Mutations in a minibinder against a Paenibacillus WXG100 protein

The target was a WXG100 family type VII secretion target from Paenibacillus, or possibly one domain of it: MPSAGEIRRKAAGVRAITEDIRRETSKYQRMVNDVTTWWKGEAGTSFKTGYEGIQHDIRILLRNLDSLESKVKNNLANAVERAEEQRRREAMERQGMSAMRQ

The starting design was a minibinder of 69 residues: DDGDDLDDDELARRLEAYFRREARREGISIGDAIREFDRLVILAFRAGRLSRSAYRMLKRILERLLAAQ

The predicted pose of the binder on its target:
Amino acid sequence: MPSAGEIRRKAAGVRAITEDIRRETSKYQRMVNDVTTWWKGEAGTSFKTGYEGIQHDIRILLRNLDSLESKVKNNLANAVERAEEQRRREAMERQGMSAMRQ
Amino acid sequence: DDGDDLDDDELARRLEAYFRREARREGISIGDAIREFDRLVILAFRAGRLSRSAYRMLKRILERLLAAQ
Repeated sequence: MPSAGEIRRKAAGVRAITEDIRRETSKYQRMVNDVTTWWKGEAGTSFKTGYEGIQHDIRILLRNLDSLESKVKNNLANAVERAEEQRRREAMERQGMSAMRQ
Repeated sequence: DDGDDLDDDELARRLEAYFRREARREGISIGDAIREFDRLVILAFRAGRLSRSAYRMLKRILERLLAAQ
């Protein structure tokens, strides 16, 4: 079973990849928008529509990465909840043992 | 006009002006800006989202601009 630290590191890795993709995609979108403002011929239109298709695919990818990060975080929350429950149980057992020694 | 491409000299001139502005905005060299755009062109072509004629035109212009740097 992975540690909470390992889970946390995986979630951070997914977030870092997601943010990198967002940054690069925003730069490419700006480039395409700037160039296609004045470049209107058959080649320019092909470039614009080609990138619009790529942008659609990237939006789907980013949605999937956001979902993955959320699932990884949920596993961390579950691991922390189990650890807290274990500590409560151990504390109650100690408290019960102390009461018996009185 | 509509549906017609700019000639190579006009397209190269406009793209060069764009790459100068982009390089200044991003704090990179003009050559680096051209190479970033070239990667986008290659990506679009390999993904099947850019016609062969548009790809060849863009590569011809970008190579001309890189050689001038």

The site on the target comprised two helical stretches, Lys27 to Trp38 and Glu42 to Asp57, joined by a loop of Trp39, Lys40 and Gly41. It mixed aromatic and aliphatic side chains with charged ones and several glycines. Every structure and outcome described here was computed, and none was measured. The starting design, which could not be placed on the target with confidence, served as the current lead until a variant outranked it.

The first trial, L6P/L40Q, was predicted to be neutral and was not kept. This variant did take up a defined position, with Pro6, in the binder's N-terminal loop, against target Trp38 and Trp39, and Gln40, in its second helix, against target Tyr28. There were no reliable starting contacts to compare these with.

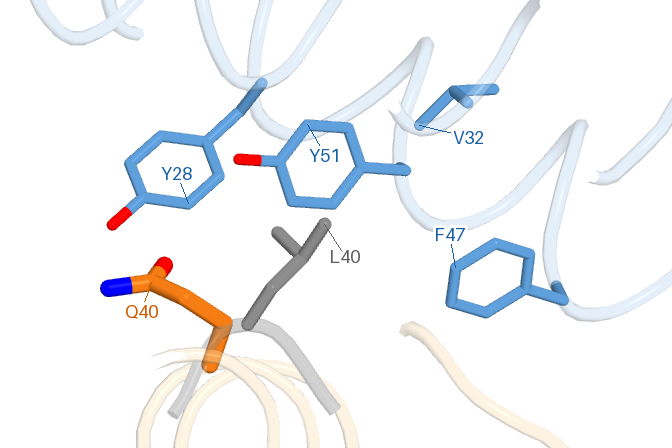
L40Q with target Tyr28, Val32, Phe47 and Tyr51, showing the old side chain in gray, the new one in orange and target residues in blue. Only one of the repeated predictions is pictured each time, with dashes for its possible hydrogen bonds; the discussion ignores those that don't recur across predictions.

Predicted affinity decreased with L15I/E36A. The pair put a beta-branched residue in the binder's first helix and removed a charge from its second. Neither complex was modelled reliably, so contacts could not explain the loss.

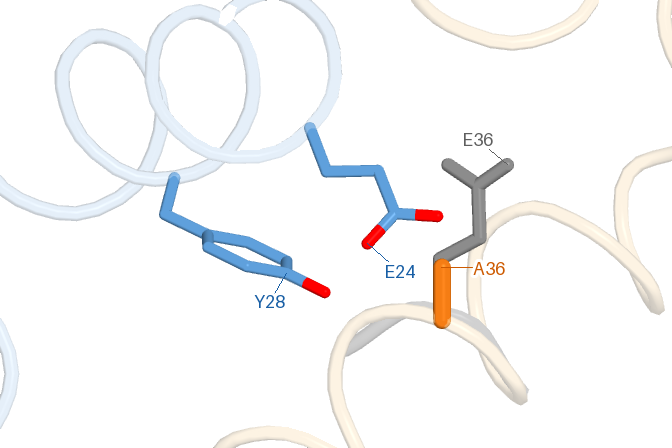
E36A with target Glu24 and Tyr28, the old binder superimposed on the new pose.

F37Y, which added a hydroxyl to a ring in the binder's second helix, was predicted to be deleterious. Burying a hydroxyl without a partner can be costly, but with the binding mode unresolved, that was only a guess.

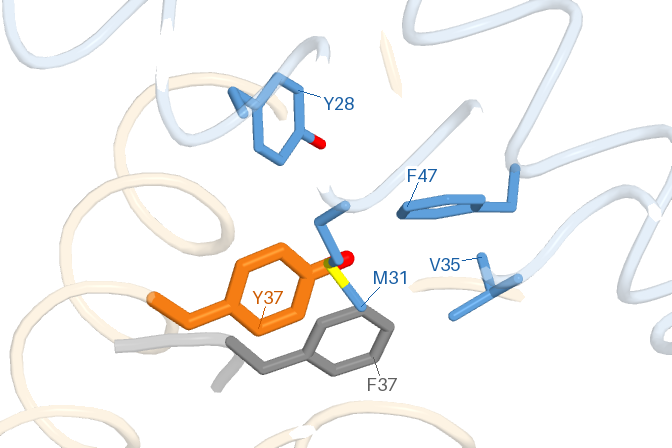
F37Y with target Tyr28, Met31, Val35 and Phe47.

R49L also lowered predicted affinity. It exchanged a long, positive side chain for a shorter hydrophobic one in the loop after the binder's second helix. Placement remained too uncertain to identify a lost interaction.

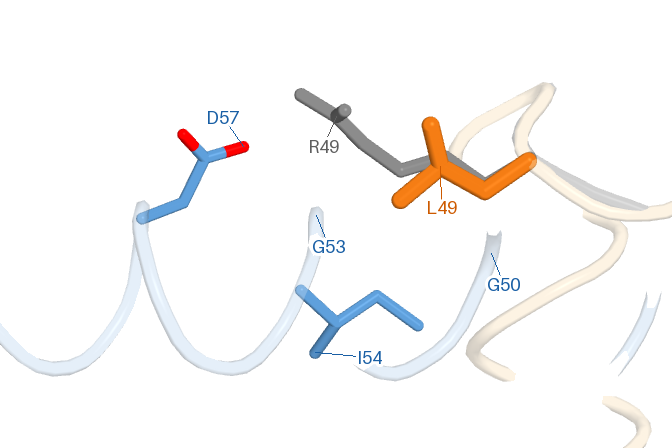
R49L with target Gly50, Gly53, Ile54 and Asp57.

Next door in the same loop, L50V left predicted affinity about where it was. The smaller side chain did not settle how the binder sat, and the starting design remained the current lead.

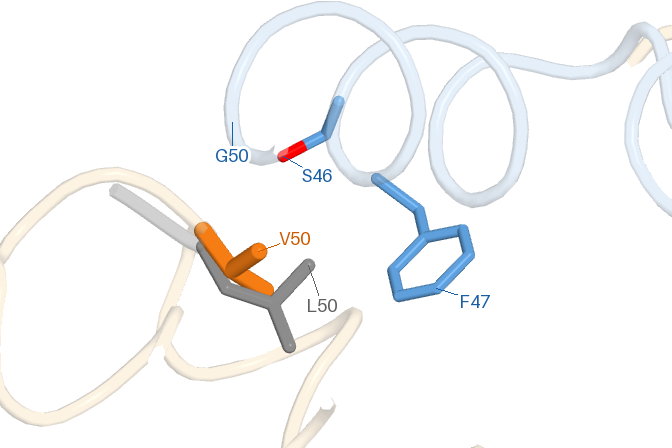
L50V with target Ser46, Phe47 and Gly50.

With L6F/A54D, predicted affinity increased greatly. The binder now had a defined pose, its Phe6 lying against target Trp38 and Trp39, while Asp54, in its third helix, only grazed target Ala43 and Ser46. A phenyl ring suits the broad faces of tryptophans, which offered a plausible explanation, but the mutations came together and neither could take the credit alone. Both were carried forward.

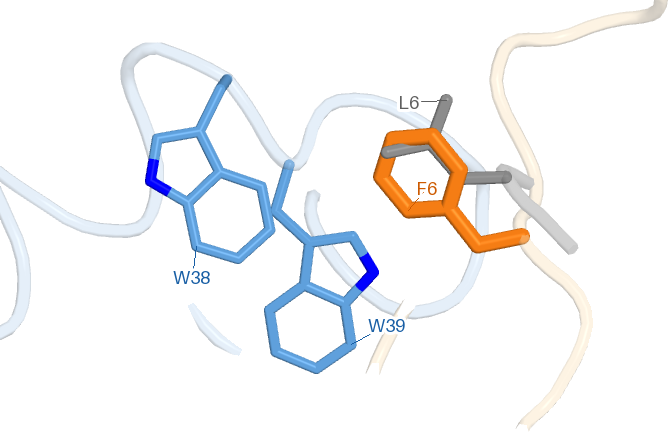
L6F with target Trp38 and Trp39.

D54I was predicted to be beneficial. Where the binder's aspartate had skimmed target Ala43 and Ser46, isoleucine settled against Ala43. An alanine methyl offers a carboxylate little, so a hydrophobic partner was probably the better match. This variant became the current lead.

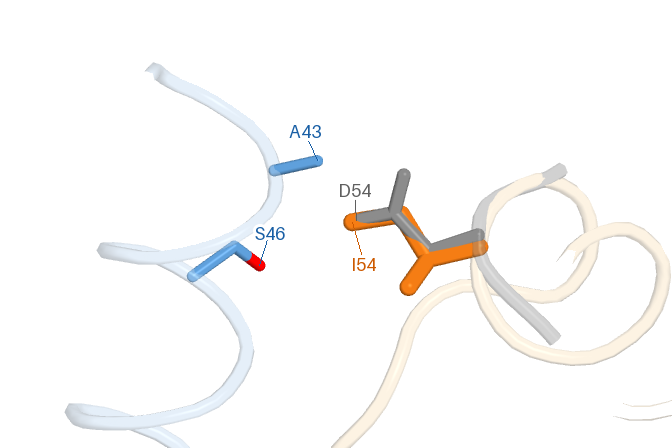
D54I with target Ala43 and Ser46.

In the binder's second helix, E36S made little difference to predicted affinity. Glu36 had formed a salt bridge with target Lys27 and rested against target Met31, whereas serine only brushed target Tyr28 and Met31. The ion pair apparently contributed little overall, as is common when water competes for both charges. The current lead kept its glutamate.

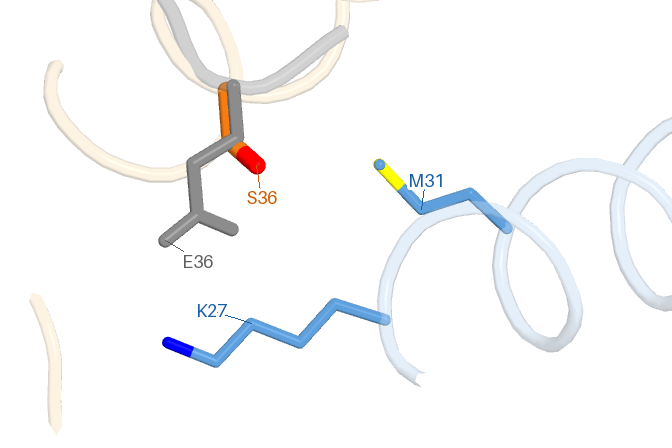
E36S with target Lys27 and Met31.

F6Y/R49Y, affecting two binder loops, brought a large decrease in predicted affinity. Tyr6 stayed against target Trp38 and Trp39 and added a hydrogen bond to the Trp38 backbone. Binder Arg49 had lain across target Gly50 and Gly53 and formed a salt bridge with Asp57; tyrosine kept the glycine contacts and reached target Ile54, but offered Asp57 only a hydrogen bond. Losing the charge pair may have outweighed the additions, although a cost from Tyr6 could not be excluded.

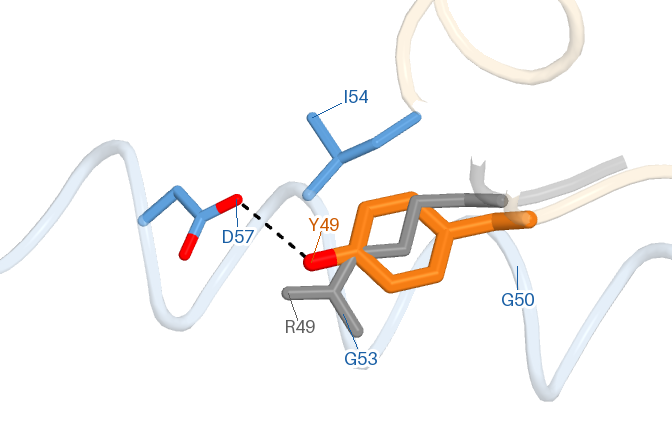
R49Y with target Gly50, Gly53, Ile54 and Asp57.

Predicted affinity increased with A44M, in the binder's second helix. Alanine had scarcely reached target Ile54, while methionine fitted against target Phe47, Gly50, Tyr51 and Ile54. A glycine leaves room among bulky neighbours, and the flexible side chain probably filled it. The gain came even though binder Tyr18 and Phe37 lost contact with target Met31, and binder Leu43 with target Ile54. Met44 joined the current lead.

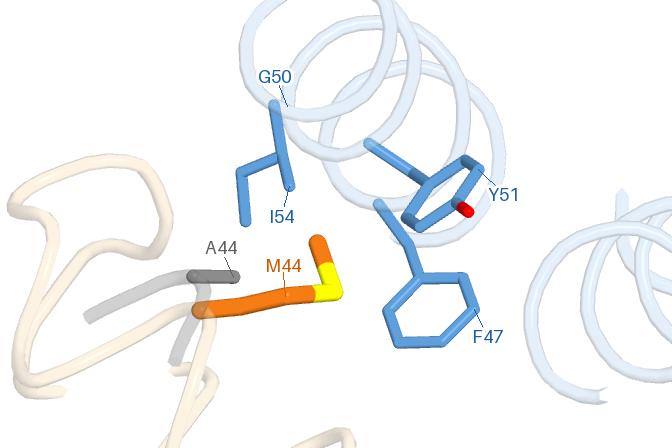
A44M with target Phe47, Gly50, Tyr51 and Ile54.

F6P was predicted to be neutral and was not retained. Proline kept the binder loop against target Trp39 but let go of Trp38. Elsewhere, binder Asp5 gained contact with target Ala43, and binder Ala47 parted from target Ile54. An aromatic ring at position 6 thus seemed dispensable in this background, perhaps because proline offered both a nonpolar surface and a stiffer loop.

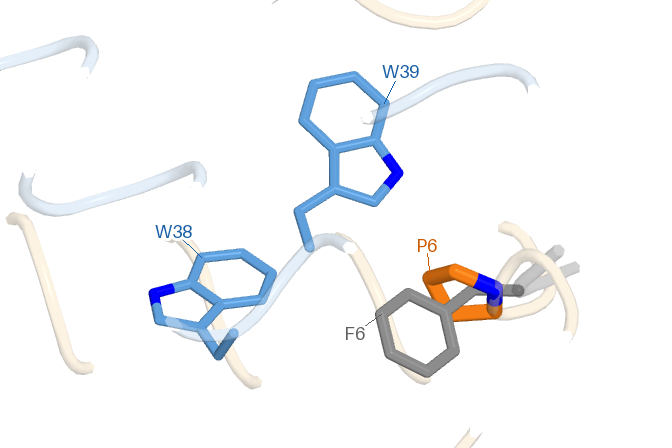
F6P with target Trp38 and Trp39.

The combination D5L/M44W was predicted to be strongly deleterious. In the binder's N-terminal loop, Asp5 had hydrogen-bonded to the backbone of target Glu42 and Ala43, despite the nearby negative charge of Glu42; leucine made no lasting contact. Binder Trp44 still met target Phe47, Tyr51 and Ile54 but traded Gly50 for Val32. Along the same binder helix, Glu36, Leu40 and Leu43 lost their packing against target Met31, Tyr51 and Tyr28, respectively. The lost hydrogen bonds, an oversized ring, or both could have been responsible.

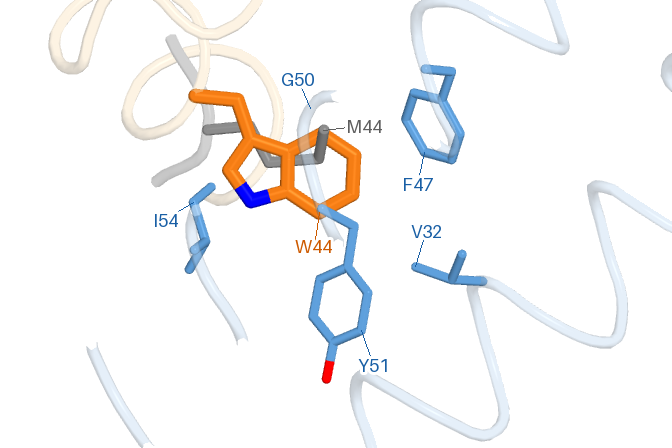
M44W with target Val32, Phe47, Gly50, Tyr51 and Ile54.

L15F, in the binder's first helix, left predicted affinity essentially unchanged. Leucine had contacted target Trp38, and phenylalanine reached Val35 and Trp39 as well. Binder Phe37 picked up target Met31 and Val35, but binder Met44 and Ala47 both lost target Ile54. Gains in one region may have cancelled losses in another, and the current lead stood.

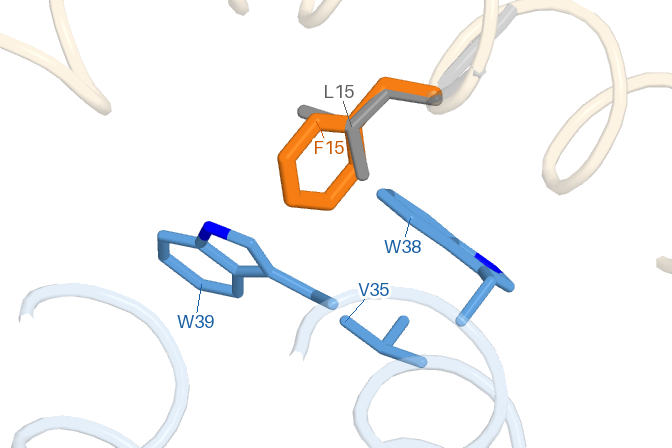
L15F with target Val35, Trp38 and Trp39.

The same exchange in the binder's second helix, L43F, was predicted to be neutral. The ring preserved leucine's contact with target Tyr28 and extended to target Ile54. That extra reach brought no evident advantage, so leucine stayed.

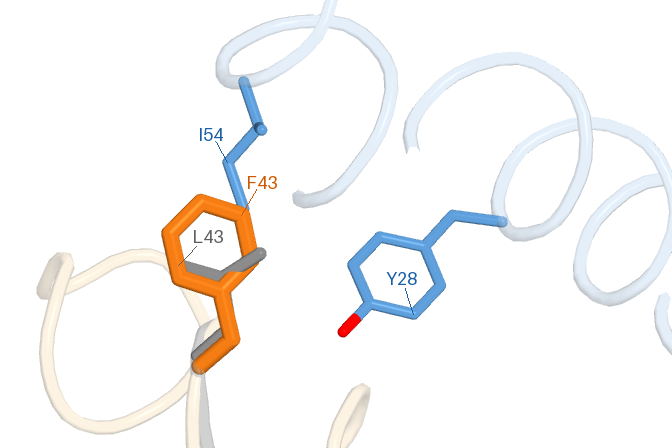
L43F with target Tyr28 and Ile54.

Predicted affinity held steady with M57R, in the binder's third helix. Methionine had leaned on target Trp39, whereas arginine made only glancing contact with target Ala43, and binder Asp5 lost its hydrogen bond to the backbone of target Glu42. Other binder residues around the tryptophan may have sufficed. The mutation was not adopted.

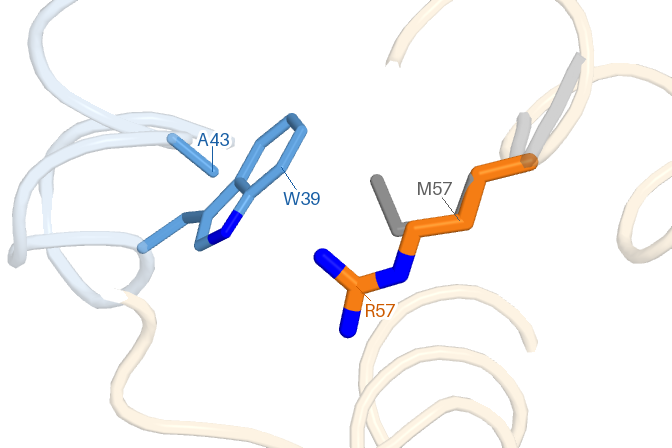
M57R with target Trp39 and Ala43.

Y18R/L40S decreased predicted affinity sharply. In the binder's first helix, Tyr18 had rested on target Asp34 and Val35; arginine gave up Val35 but contacted Met31, formed a salt bridge with Asp34 and hydrogen-bonded to the Arg30 backbone. Binder Leu40 had spanned target Tyr28, Met31 and Tyr51, of which serine retained only Tyr28. Lost hydrophobic packing probably outweighed the polar gains, which included a salt bridge from binder Arg21 to target Asp34, though the two mutations' effects could not be separated.

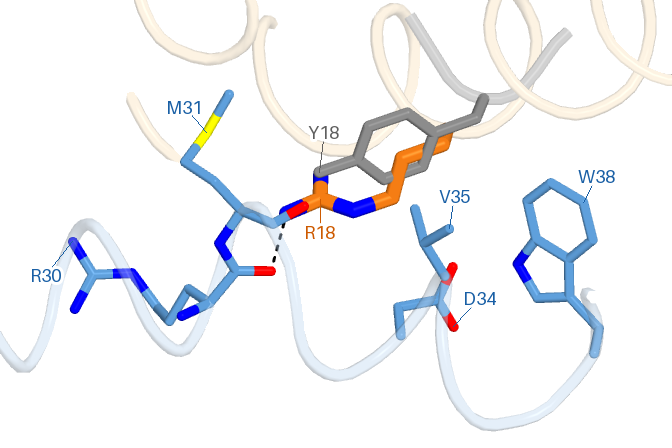
Y18R with target Arg30, Met31, Asp34, Val35 and Trp38.

A47Q, late in the binder's second helix, was predicted to be neutral. Glutamine lay against target Ile54 just as alanine had, while binder Leu40 slipped off target Met31. The longer side chain found no new partner and was not kept.

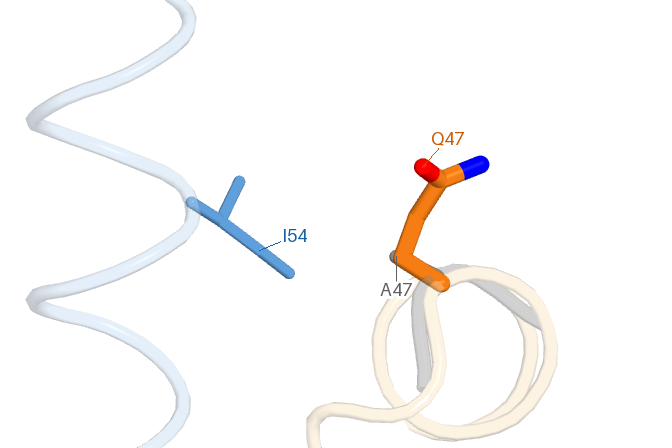
A47Q with target Ile54.

E36N had no appreciable effect on predicted affinity. Like serine before it, asparagine gave up the salt bridge to target Lys27 and only lightly touched target Tyr28 and Met31. Binder Met44 and Ala47 also lost target Ile54. The charge again appeared optional, and the current lead was unchanged.

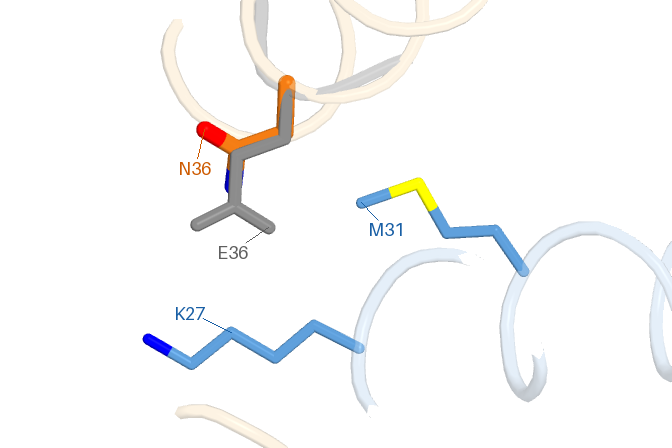
E36N with target Lys27 and Met31.

In the binder's N-terminal loop, D4V was predicted to be neutral and was not taken forward. Aspartate had made marginal contact with target Gly41, and valine made no persistent contact, suggesting that this position had little to lose.

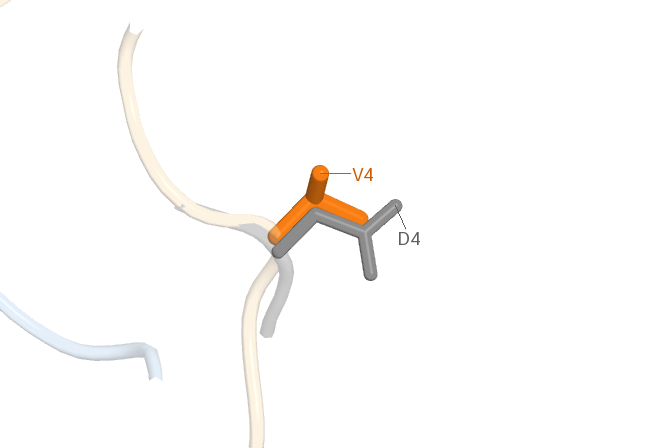
D4V, with no target residue near enough to be drawn.

The best design overall carried L6F/A44M/A54I relative to the start, with far higher predicted affinity and a confidently modelled interface: DDGDDFDDDELARRLEAYFRREARREGISIGDAIREFDRLVILMFRAGRLSRSIYRMLKRILERLLAAQ

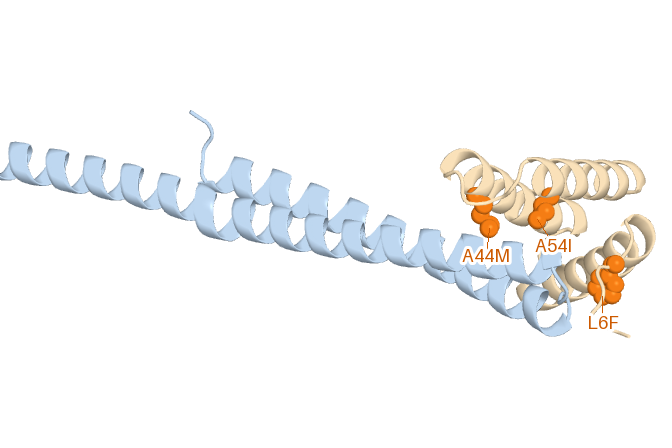
The whole final complex, with the target in pale blue, the binder in pale orange and side chains that differ from the start as orange spheres.

Taken together, the predictions favored hydrophobic coverage of two regions of the target. Around target Trp38 and Trp39, this came from binder Phe6, Leu11, Leu15, Met57 and Leu58, with proline an acceptable alternative at position 6. Close by, target Ala43 was better served by isoleucine than by aspartate at binder position 54. Across target Tyr28, Met31, Phe47, Gly50, Tyr51 and Ile54, coverage came mainly from binder Phe37, Leu40, Leu43 and Met44, with the long, flexible methionine preferred to alanine.

Among the binder's polar residues, the predictions favored keeping Arg49 opposite target Asp57 and, less certainly, Asp5 by the backbone of target Glu42 and Ala43, whereas Asp4 and Glu36 were replaceable. Extra bulk at binder positions 15, 43 and 47 brought no predicted gain. The mutations to avoid were F37Y and R49L, both judged without a reliable pose, and the pairs L15I/E36A, F6Y/R49Y, D5L/M44W and Y18R/L40S, whose members were never tested alone. On the whole, the predictions favored nonpolar side chains sized to the available space over additional polar contacts.